A nanobody against homoserine O-acetyltransferase

How does a small binder hold on to a surface where greasy side chains lie among charged and polar ones? Covering the hydrophobic parts can pay, but any polar group buried along the way needs a partner to replace the water it loses. That is the problem posed by our site on homoserine O-acetyltransferase from Lactobacillaceae. All the structures and effects here are computational: each verdict rests on a predicted interface, and none on an assay.

The target sequence is: MGCINILNGFSNNQHPAQDNAINLLVYNLMPNRLETEHQIISVLKRTPHNFNITFCRMASHHFRHADGGIIQKYATLAEIEQNHFDALLVTGAPLDQKKFTEVDYWEEFKKLLIWRKTHVKTSLFNCWSAWAAGSLDQILSGQALSNKICGVYRSNGFTMPHSRYFKIPTKAVSKSARILAEDAQIGATIVFDPRHNSYYLAGHFEYGTRTLAEEYQRDIQRGLNPQVPANYFDNQQRPHNTWQQSATKFYRQWLQQFSTN

Our starting nanobody is: QVQLQESGGGLVQPGGSLRLSCAASGDFLGIVAAGWYRQAPGHQRELVAVKINFFPADYTESVKGRFTISRDNARKMVYLQMNSLKPEDTAVYYCNAHPLLLPGGRYVVEEYWGQGTQVTVSS

Predicted structure:
């Protein structure tokens, strides 16, 4: 497999940038920064490419608790805005029960969307970020849900874990965009906008085997009475990762645009 | 500037085959999406087939199993193989593409259309 050069972040491996590598910018908006870094790196390792990874944060985000070192470890857009990247990946965030304008970094998120159109060849937006970016790009809208979509679903040859309080109704996707995967119950799950070379994933290909189980246990401990994640536990109530091949397939297909011949 | 030029249209009998070609010329890094549309007299232009980057192609229902879109990136070509043609396939066929450009060092994706090629399936 290829070499992964992690230029900053909690997983920084002190490898220098490599000239024949994909320059990947990752906006990690998830609360467990290191876990999400490892999830993304694990998927990238299953592709044949070399990567130079830069992790980025929203400079205007206000931390209620200690920042965990992210201010020192992650870049901001202002620090890298003169650079070009091959790919942008924007993670989900636990914001799908807020209005967009209630998000403290909403104006900076809009700035990122504008900036990427000229500085990034291709973009991938996950979960809440797919909803937010797709709405700003005017190619989809989301429907807020009172009950969480939580579990593992297969559509159009892709198996994907989901954990979200929204769906993207198929009829709410613009004719200028393309639906690569959809389900009658949970809506569009993979959308592509050719005008911005951008992919919008409603779920989380990067999730590890235990990620949904950990979220489920967290919600129980908080007294939230969560639903059991669908299609996830086996007959002995053990987590079962059924999406690893789909995650690898998607990332290989997405990044094949950087293969030489 | 990118230009798209179709060829391969013509008159064919029902059950016959044609292969449409679309040549893309100009300065671009690659094609992020390519497709074929068609327009019969008195009808709106409709999608026939689309190929997005390296994902599997997608087709309108009425042509599934009969038509195949393909690309040759080295030759900058997009093809539509049309088999088992029916009179209702009669239309002008348009090539559509979204090339990735780099004018002045900035990425831009723009949409281009060909001028169309007539396909006539005799009744």
């Amino acid at each position: 497999m290829g070499c992964i050069n992690i230029l900053n972040g909690f997983s920084n491996n002190q490898h220098p940038a490599q000239d024949n590598a994909i320059n990947l910018l990752v906006y990690n908006l998830m609360p467990n920064r290191l876990e999400t870094e490892h999830q993304i790196i694990s998927v990238l390792k299953r592709t044949p490419h070399n990567f130079n990874i830069t992790f980025c944060r929203m400079a205007s985000h206000h931390f209620r608790h200690a920042d965990g070192g992210i201010i020192q470890k992650y870049a901001t857009l202002a620090e890298i805005e003169q650079n070009h990247f091959d790919a942008l990946l924007v993670t989900g965030a636990p914001l799908d029960q807020k209005k967009f304008t209630e998000v403290d970094y909403w104006e900076e998120f809009k700035k990122l969307l504008i900036w990427r159109k000229t500085h990034v060849k291709t973009s991938l937006f996950n979960c809440w970020s797919a909803w937010a970016a797709g709405s700003l790009d005017q190619i989809l809208s989301g429907q807020a849900l009172s009950n969480k979509i939580c579990g593992v679903y297969r559509s159009n040859g892709f198996t994907m874990p989901h954990s979200r309080y929204f769906k993207i109704p198929t009829k709410a996707v613009s004719k200028s965009a393309r639906i690569l995967a959809e389900d009658a119950q949970i809506g569009a799950t993979i959308v592509f906008d050719p005008r911005h070379n951008s992919y919008y994933l409603a779920g989380h290909f990067e999730y590890g085997t235990r990620t949904l189980a950990e979220e489920y246990q967290r919600d129980i401990q908080r007294g939230l009475n969560p639903q059991v994640p669908a299609n996830y536990f086996d007959n002995q109530q053990r987590p079962h990762n059924t999406w690893q091949q789909s995650a690898t397939k998607f990332y290989r297909q997405w990044l094949q645009q950087f293969s030489t011949n | 500037q990118v230009q798209l030029q179709e060829s391969g249209g013509g008159l064919v009998q029902p059950g016959g085959s044609l292969r449409l070609s679309c040549a893309a010329s100009g300065d671009f890094l690659g094609i992020v999406a390519a497709g074929w549309y068609r327009q019969a007299p008195g009808h709106q232009r409709e999608l026939v087939a689309v190929k997005i980057n390296f994902f599997p192609a997608d087709y309108t229902e009425s042509v599934k199993g009969r038509f195949t879109i393909s690309r040759d990136n080295a030759r900058k070509m997009v093809y539509l193989q049309m088999n088992s043609l029916k009179p209702e396939d009669t239309a002008v066929y348009y090539c559509n593409a979204h090339p990735l450009l780099l004018p002045g060092g900035r990425y831009v994706v723009e949409e281009y259309w060909g001028q169309g090629t007539q396909v006539t399936v005799s009744s």

Residues are numbered sequentially along each chain, with no antibody numbering scheme. At the start, the binder's CDR2 lies against the target's strands and a neighbouring helix, while CDR3 reaches target residues T118 to K121, P194 and R195. In each round a script makes substitutions in the best design so far, the incumbent, and we compare the two.

We begin with R106K in CDR3, which ranks better and becomes the incumbent. The arginine hydrogen-bonds to the target's T118 and rests against it, while the lysine keeps only the packing. That hydrogen bond is evidently dispensable, though the contacts do not explain the gain.

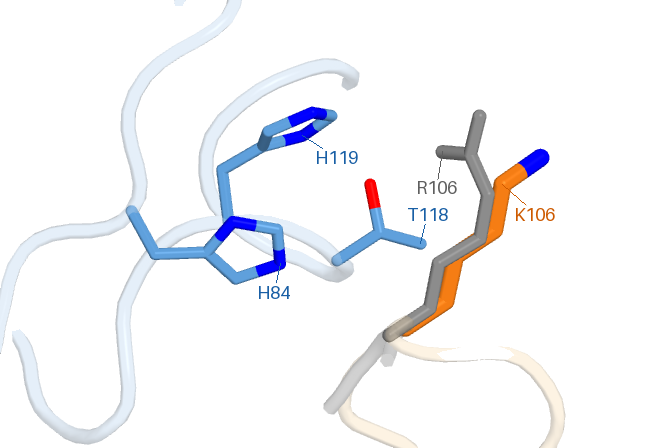
R106K beside target H84, T118 and H119, with the old side chain gray, the new one orange and target residues blue. Only one of the repeated predictions is pictured each time, with dashes for its possible hydrogen bonds; only those that persist from model to model count as bonds in the text.

Round two pairs F54G with F55L in CDR2, and predicted affinity is lower. F54 lies against the target's Q256 and Q257, and F55 sits among L180, Y199, F250, Q253 and W254. With both rings gone, the binder adopts a different pose: L55 meets target R210, A213, E214 and Q217, and G54 only grazes R210 and P239. The rings probably help fix the original pose, but we cannot separate their roles here.

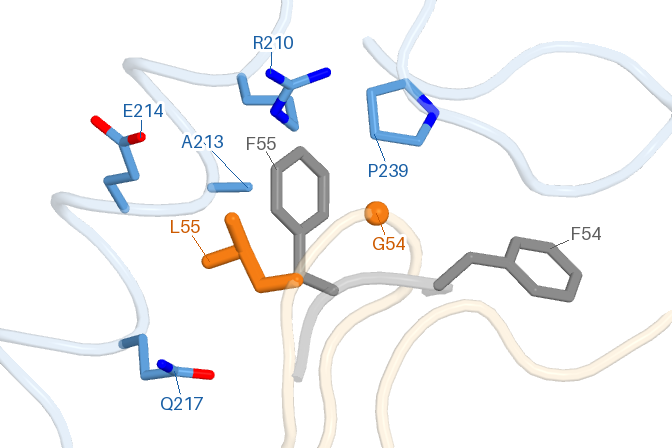
F54G and F55L, with the old binder laid onto the new pose near target R210, A213, E214, Q217 and P239.

Round three tries F55N alone, and it ranks far worse. The phenylalanine occupies a largely aromatic pocket on the target, whereas the asparagine variant cannot be placed with confidence. A small polar amide is presumably a poor substitute for a ring among so many hydrophobic neighbours.

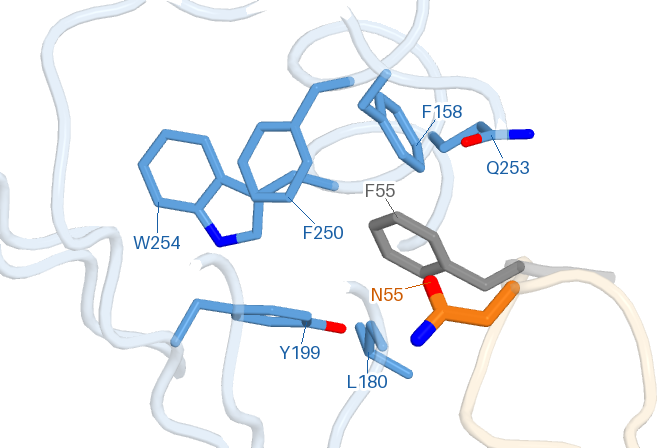
F55N laid onto the earlier pose, among target F158, L180, Y199, F250, Q253 and W254.

Next come V32H in CDR1 and L100E in CDR3, a pair predicted to be severely damaging. V32 touches the target's F192 and N197, and L100 leans on its K121. You might expect glutamate to suit that lysine, but no reliable pose emerges. Both changes make a nonpolar contact polar, and either could be responsible.

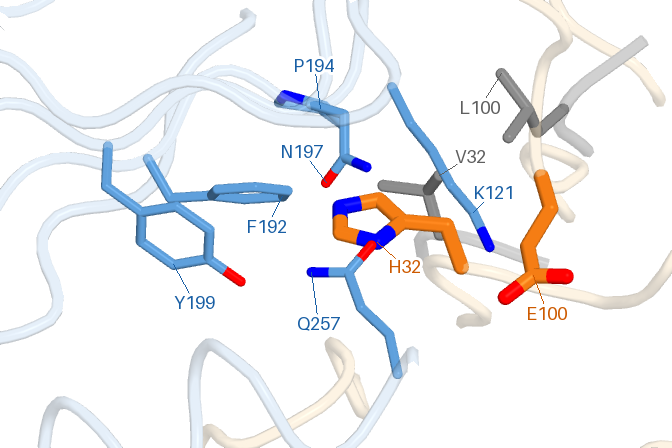
V32H and L100E laid onto the earlier pose, near target K121, F192, P194 and N197.

Round five combines P56A with H98Y, and the variant outperforms the incumbent in silico, so we keep both. In CDR2, P56 only brushes the target's Q253, and alanine makes no lasting contact. In CDR3, histidine touches target P194, while tyrosine reaches R195 too. A larger ring may cover the proline better, though removing the binder's own proline could also help.

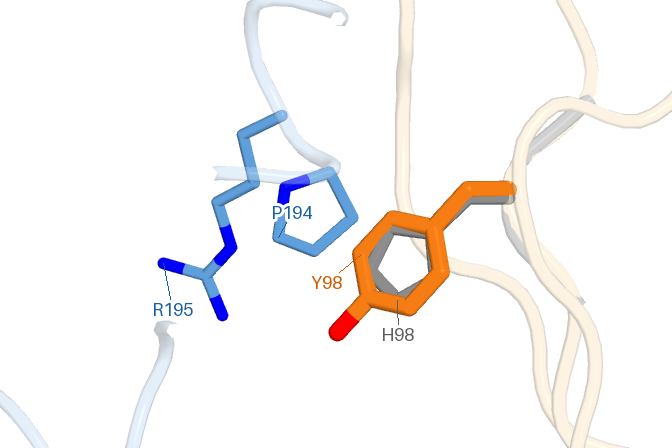
H98Y beside target P194 and R195.

In round six, V32I with Y98H is predicted to bind more weakly. Isoleucine meets the same target residues as valine, F192 and N197, while the restored histidine keeps P194 and loses R195. This fits a preference for tyrosine at 98, but the extra bulk at 32 may also carry a cost.

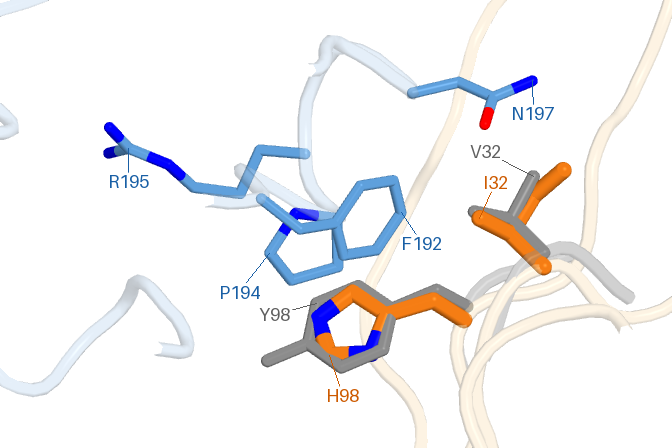
V32I and Y98H near target F192, P194, R195 and N197.

Round seven makes F55Y, and predicted affinity falls sharply. Phenylalanine nestles among the target's F158, L180, Y199, F250, Q253 and W254, yet adding just a hydroxyl leaves the binder without a dependable pose. The pocket may lack either the room or a hydrogen-bonding partner for that group.

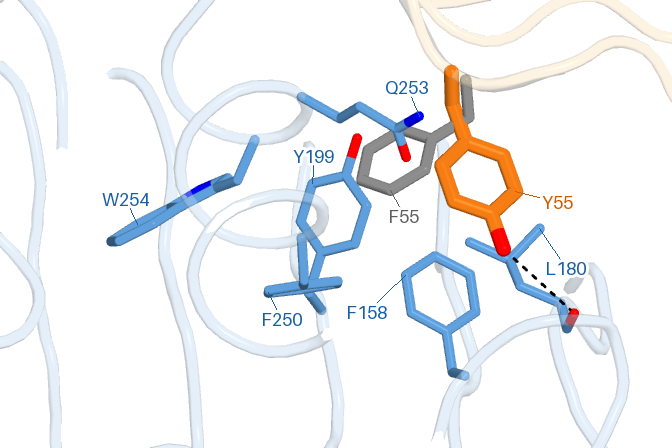
F55Y at the pocket formed by target F158, L180, Y199, F250, Q253 and W254.

D58S and Y107K arrive together in round eight and rank far worse. Neither side chain at 58, in CDR2, holds a steady contact. Y107 in CDR3, however, spreads across the target's H84, T118, H119, V120 and K121, and its backbone hydrogen-bonds to that of T118. Lysine retains only K121, a like charge. Binder G105 also loses its backbone hydrogen bond to target H84, and binder V32 loses target F192. Y107K is the likelier cause, though this round does not isolate it.

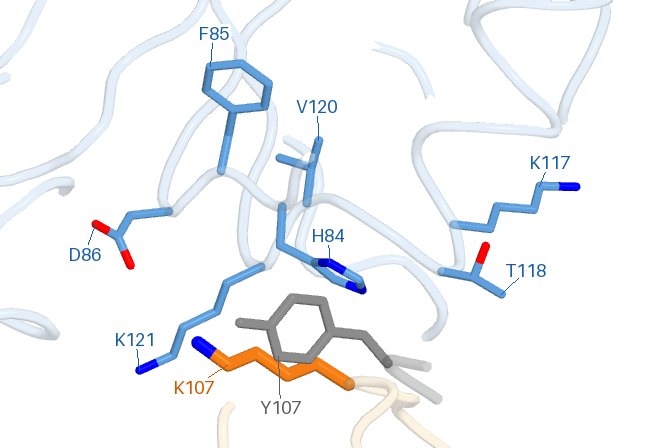
Y107K near target H84, T118, V120 and K121.

Round nine brings A33L in CDR1 and I52V in CDR2. The variant is predicted to bind more tightly and takes over as the incumbent. Where alanine scarcely reaches the target's F192 and P194, leucine presses against both and against R178. Valine keeps isoleucine's contacts with target R178 and F192 and adds L180, while binder V32 gains target P194. Enlarging one side chain and trimming another plausibly improves the fit over this shared patch, so the credit belongs to the pair.

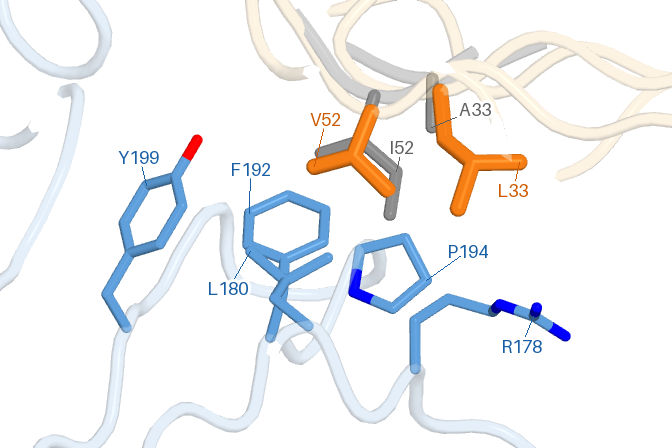
A33L and I52V against target R178, L180, F192 and P194.

Round ten changes CDR3 with Y98M and G105V, and the result underperforms in silico. In this incumbent Y98 touches only the target's P194, while methionine touches P194 and R195, so reaching R195 is no guarantee of improvement. Valine preserves glycine's backbone hydrogen bond to target H84. The contacts leave the decline unexplained, although losing the ring or stiffening the loop could contribute.

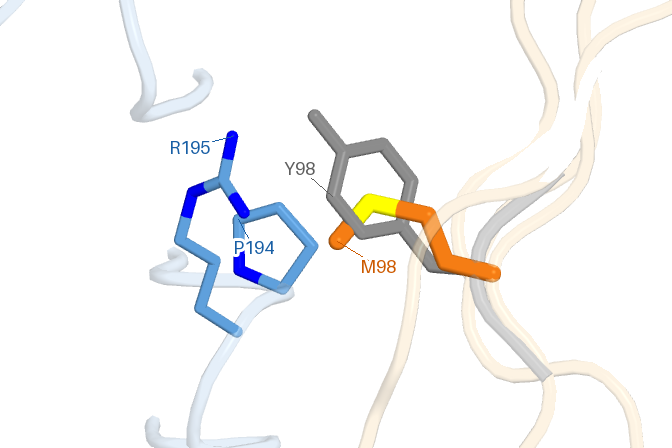
Y98M beside target P194 and R195.

Y107M, in round eleven, is predicted to bind far more weakly. Methionine keeps all of tyrosine's target neighbours, from H84 to K121, and even the backbone hydrogen bond to T118. Touching the same residues is apparently not enough. A broad, rigid ring may fill this surface in a way that the flexible chains of methionine and lysine cannot.

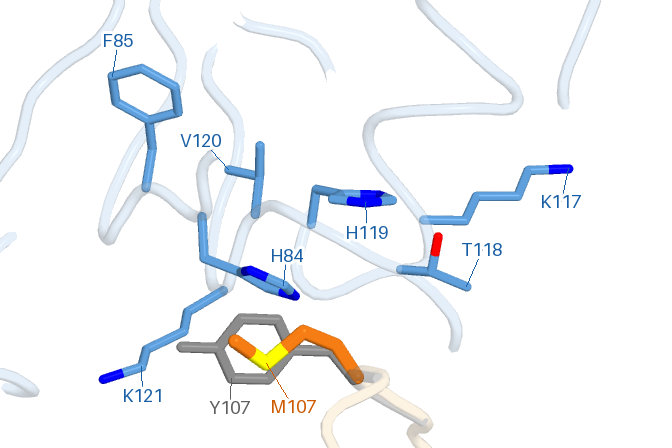
Y107M among target H84, T118, H119, V120 and K121.

Round twelve tests V50W in CDR2, which is predicted to be tolerated, with no real change in rank. Valine hardly reaches the target's R178, whereas tryptophan lies against it. Binder Y37, in the framework, gains a hydrogen bond to R178 and binder V52 gains target Y199, but binder Y107 loses target H84. These shifts may cancel, and the incumbent stays.

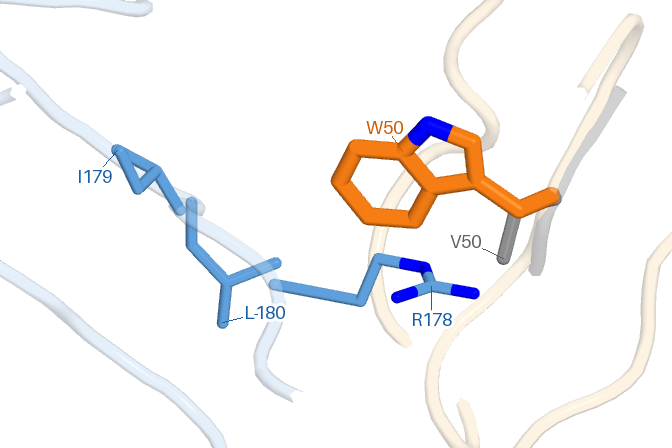
V50W beside target R178, I179 and L180.

In round thirteen, N53G with F55N ranks far worse. The pair removes both the CDR2 asparagine that hydrogen-bonds to the target's N197 and Y199 and the ring in the pocket, and the model finds no convincing placement. Since F55N alone has a similar effect, we learn little about N53 itself.

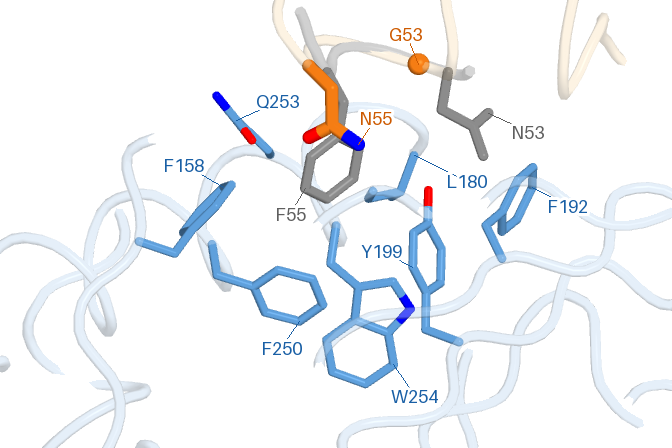
N53G and F55N laid out near target F158, L180, F192, Y199, F250 and W254.

Round fourteen pairs F54N with L102N, and predicted affinity is about the same. Asparagine at 54 keeps the target's Q256 but gives up Q257, and position 102 in CDR3 has no persistent contact either way. Binder V32 loses target P194, and binder N53 loses its hydrogen bond to target N197. The ring at 54 thus seems replaceable, perhaps because its neighbours are polar glutamines. We keep the incumbent.

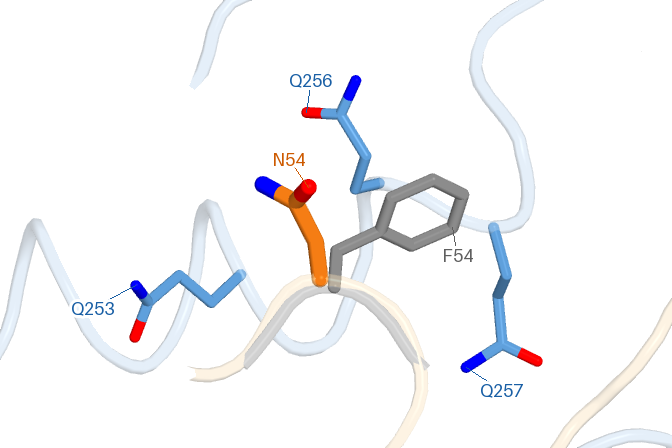
F54N beside target Q253, Q256 and Q257.

Round fifteen tries F55Y on the present incumbent, and it is predicted to be highly damaging. This time we have a pose to examine: tyrosine still touches the target's F158, L180 and Q253, but loses Y199, F250 and W254. The hydroxyl seems to keep the ring from settling against the pocket's aromatic walls.

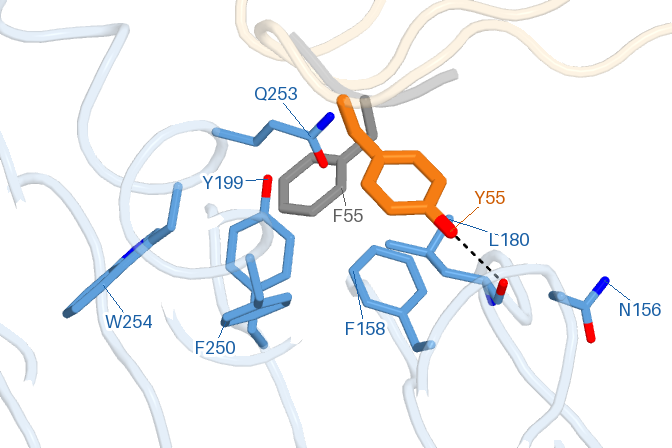
F55Y among target F158, L180, Y199, F250, Q253 and W254.

The best design overall is therefore the one from round nine, carrying A33L, I52V, P56A, H98Y and R106K. It ranks far better than the start, and its predicted interface is confident.

Its sequence is: QVQLQESGGGLVQPGGSLRLSCAASGDFLGIVLAGWYRQAPGHQRELVAVKVNFFAADYTESVKGRFTISRDNARKMVYLQMNSLKPEDTAVYYCNAYPLLLPGGKYVVEEYWGQGTQVTVSS

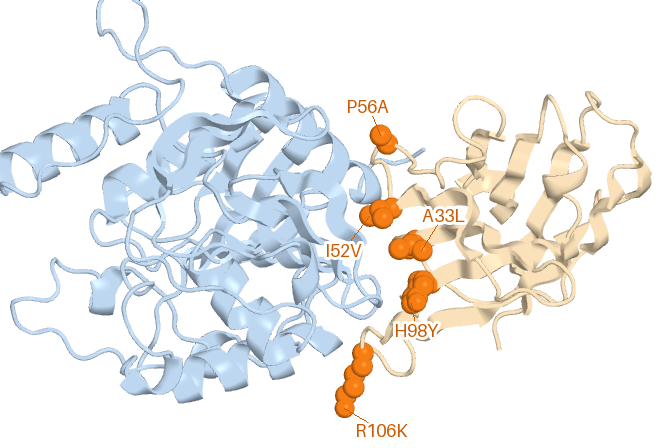
The final complex, with the target pale blue, the binder pale orange and the side chains that differ from the start as orange spheres.

So what does this target want? Above all, the predictions favor two rings on the binder: phenylalanine at 55, in the pocket lined by target F158, L180, Y199, F250 and W254, and tyrosine at 107, across target H84 and T118 to K121. Between them, they favor aliphatic side chains over the target's F192 patch, with V32, L33 and V52 the best combination seen. Tyrosine at 98, against target P194, is favored on less direct evidence, and lysine is preferred to arginine at 106.

Polar contacts complete the modelled interface, although their individual worth is untested. Binder N53 hydrogen-bonds to target N197 and Y199, the backbone of binder G105 bonds to target H84, and binder D58 and E111 form salt bridges with target R178 and R195, respectively. Binder positions 50, 54 and 102 appear to leave room for variation. The predictions argue against an amide or even an added hydroxyl at 55, against a flexible chain in place of the ring at 107, and against making 32 and 100 polar together.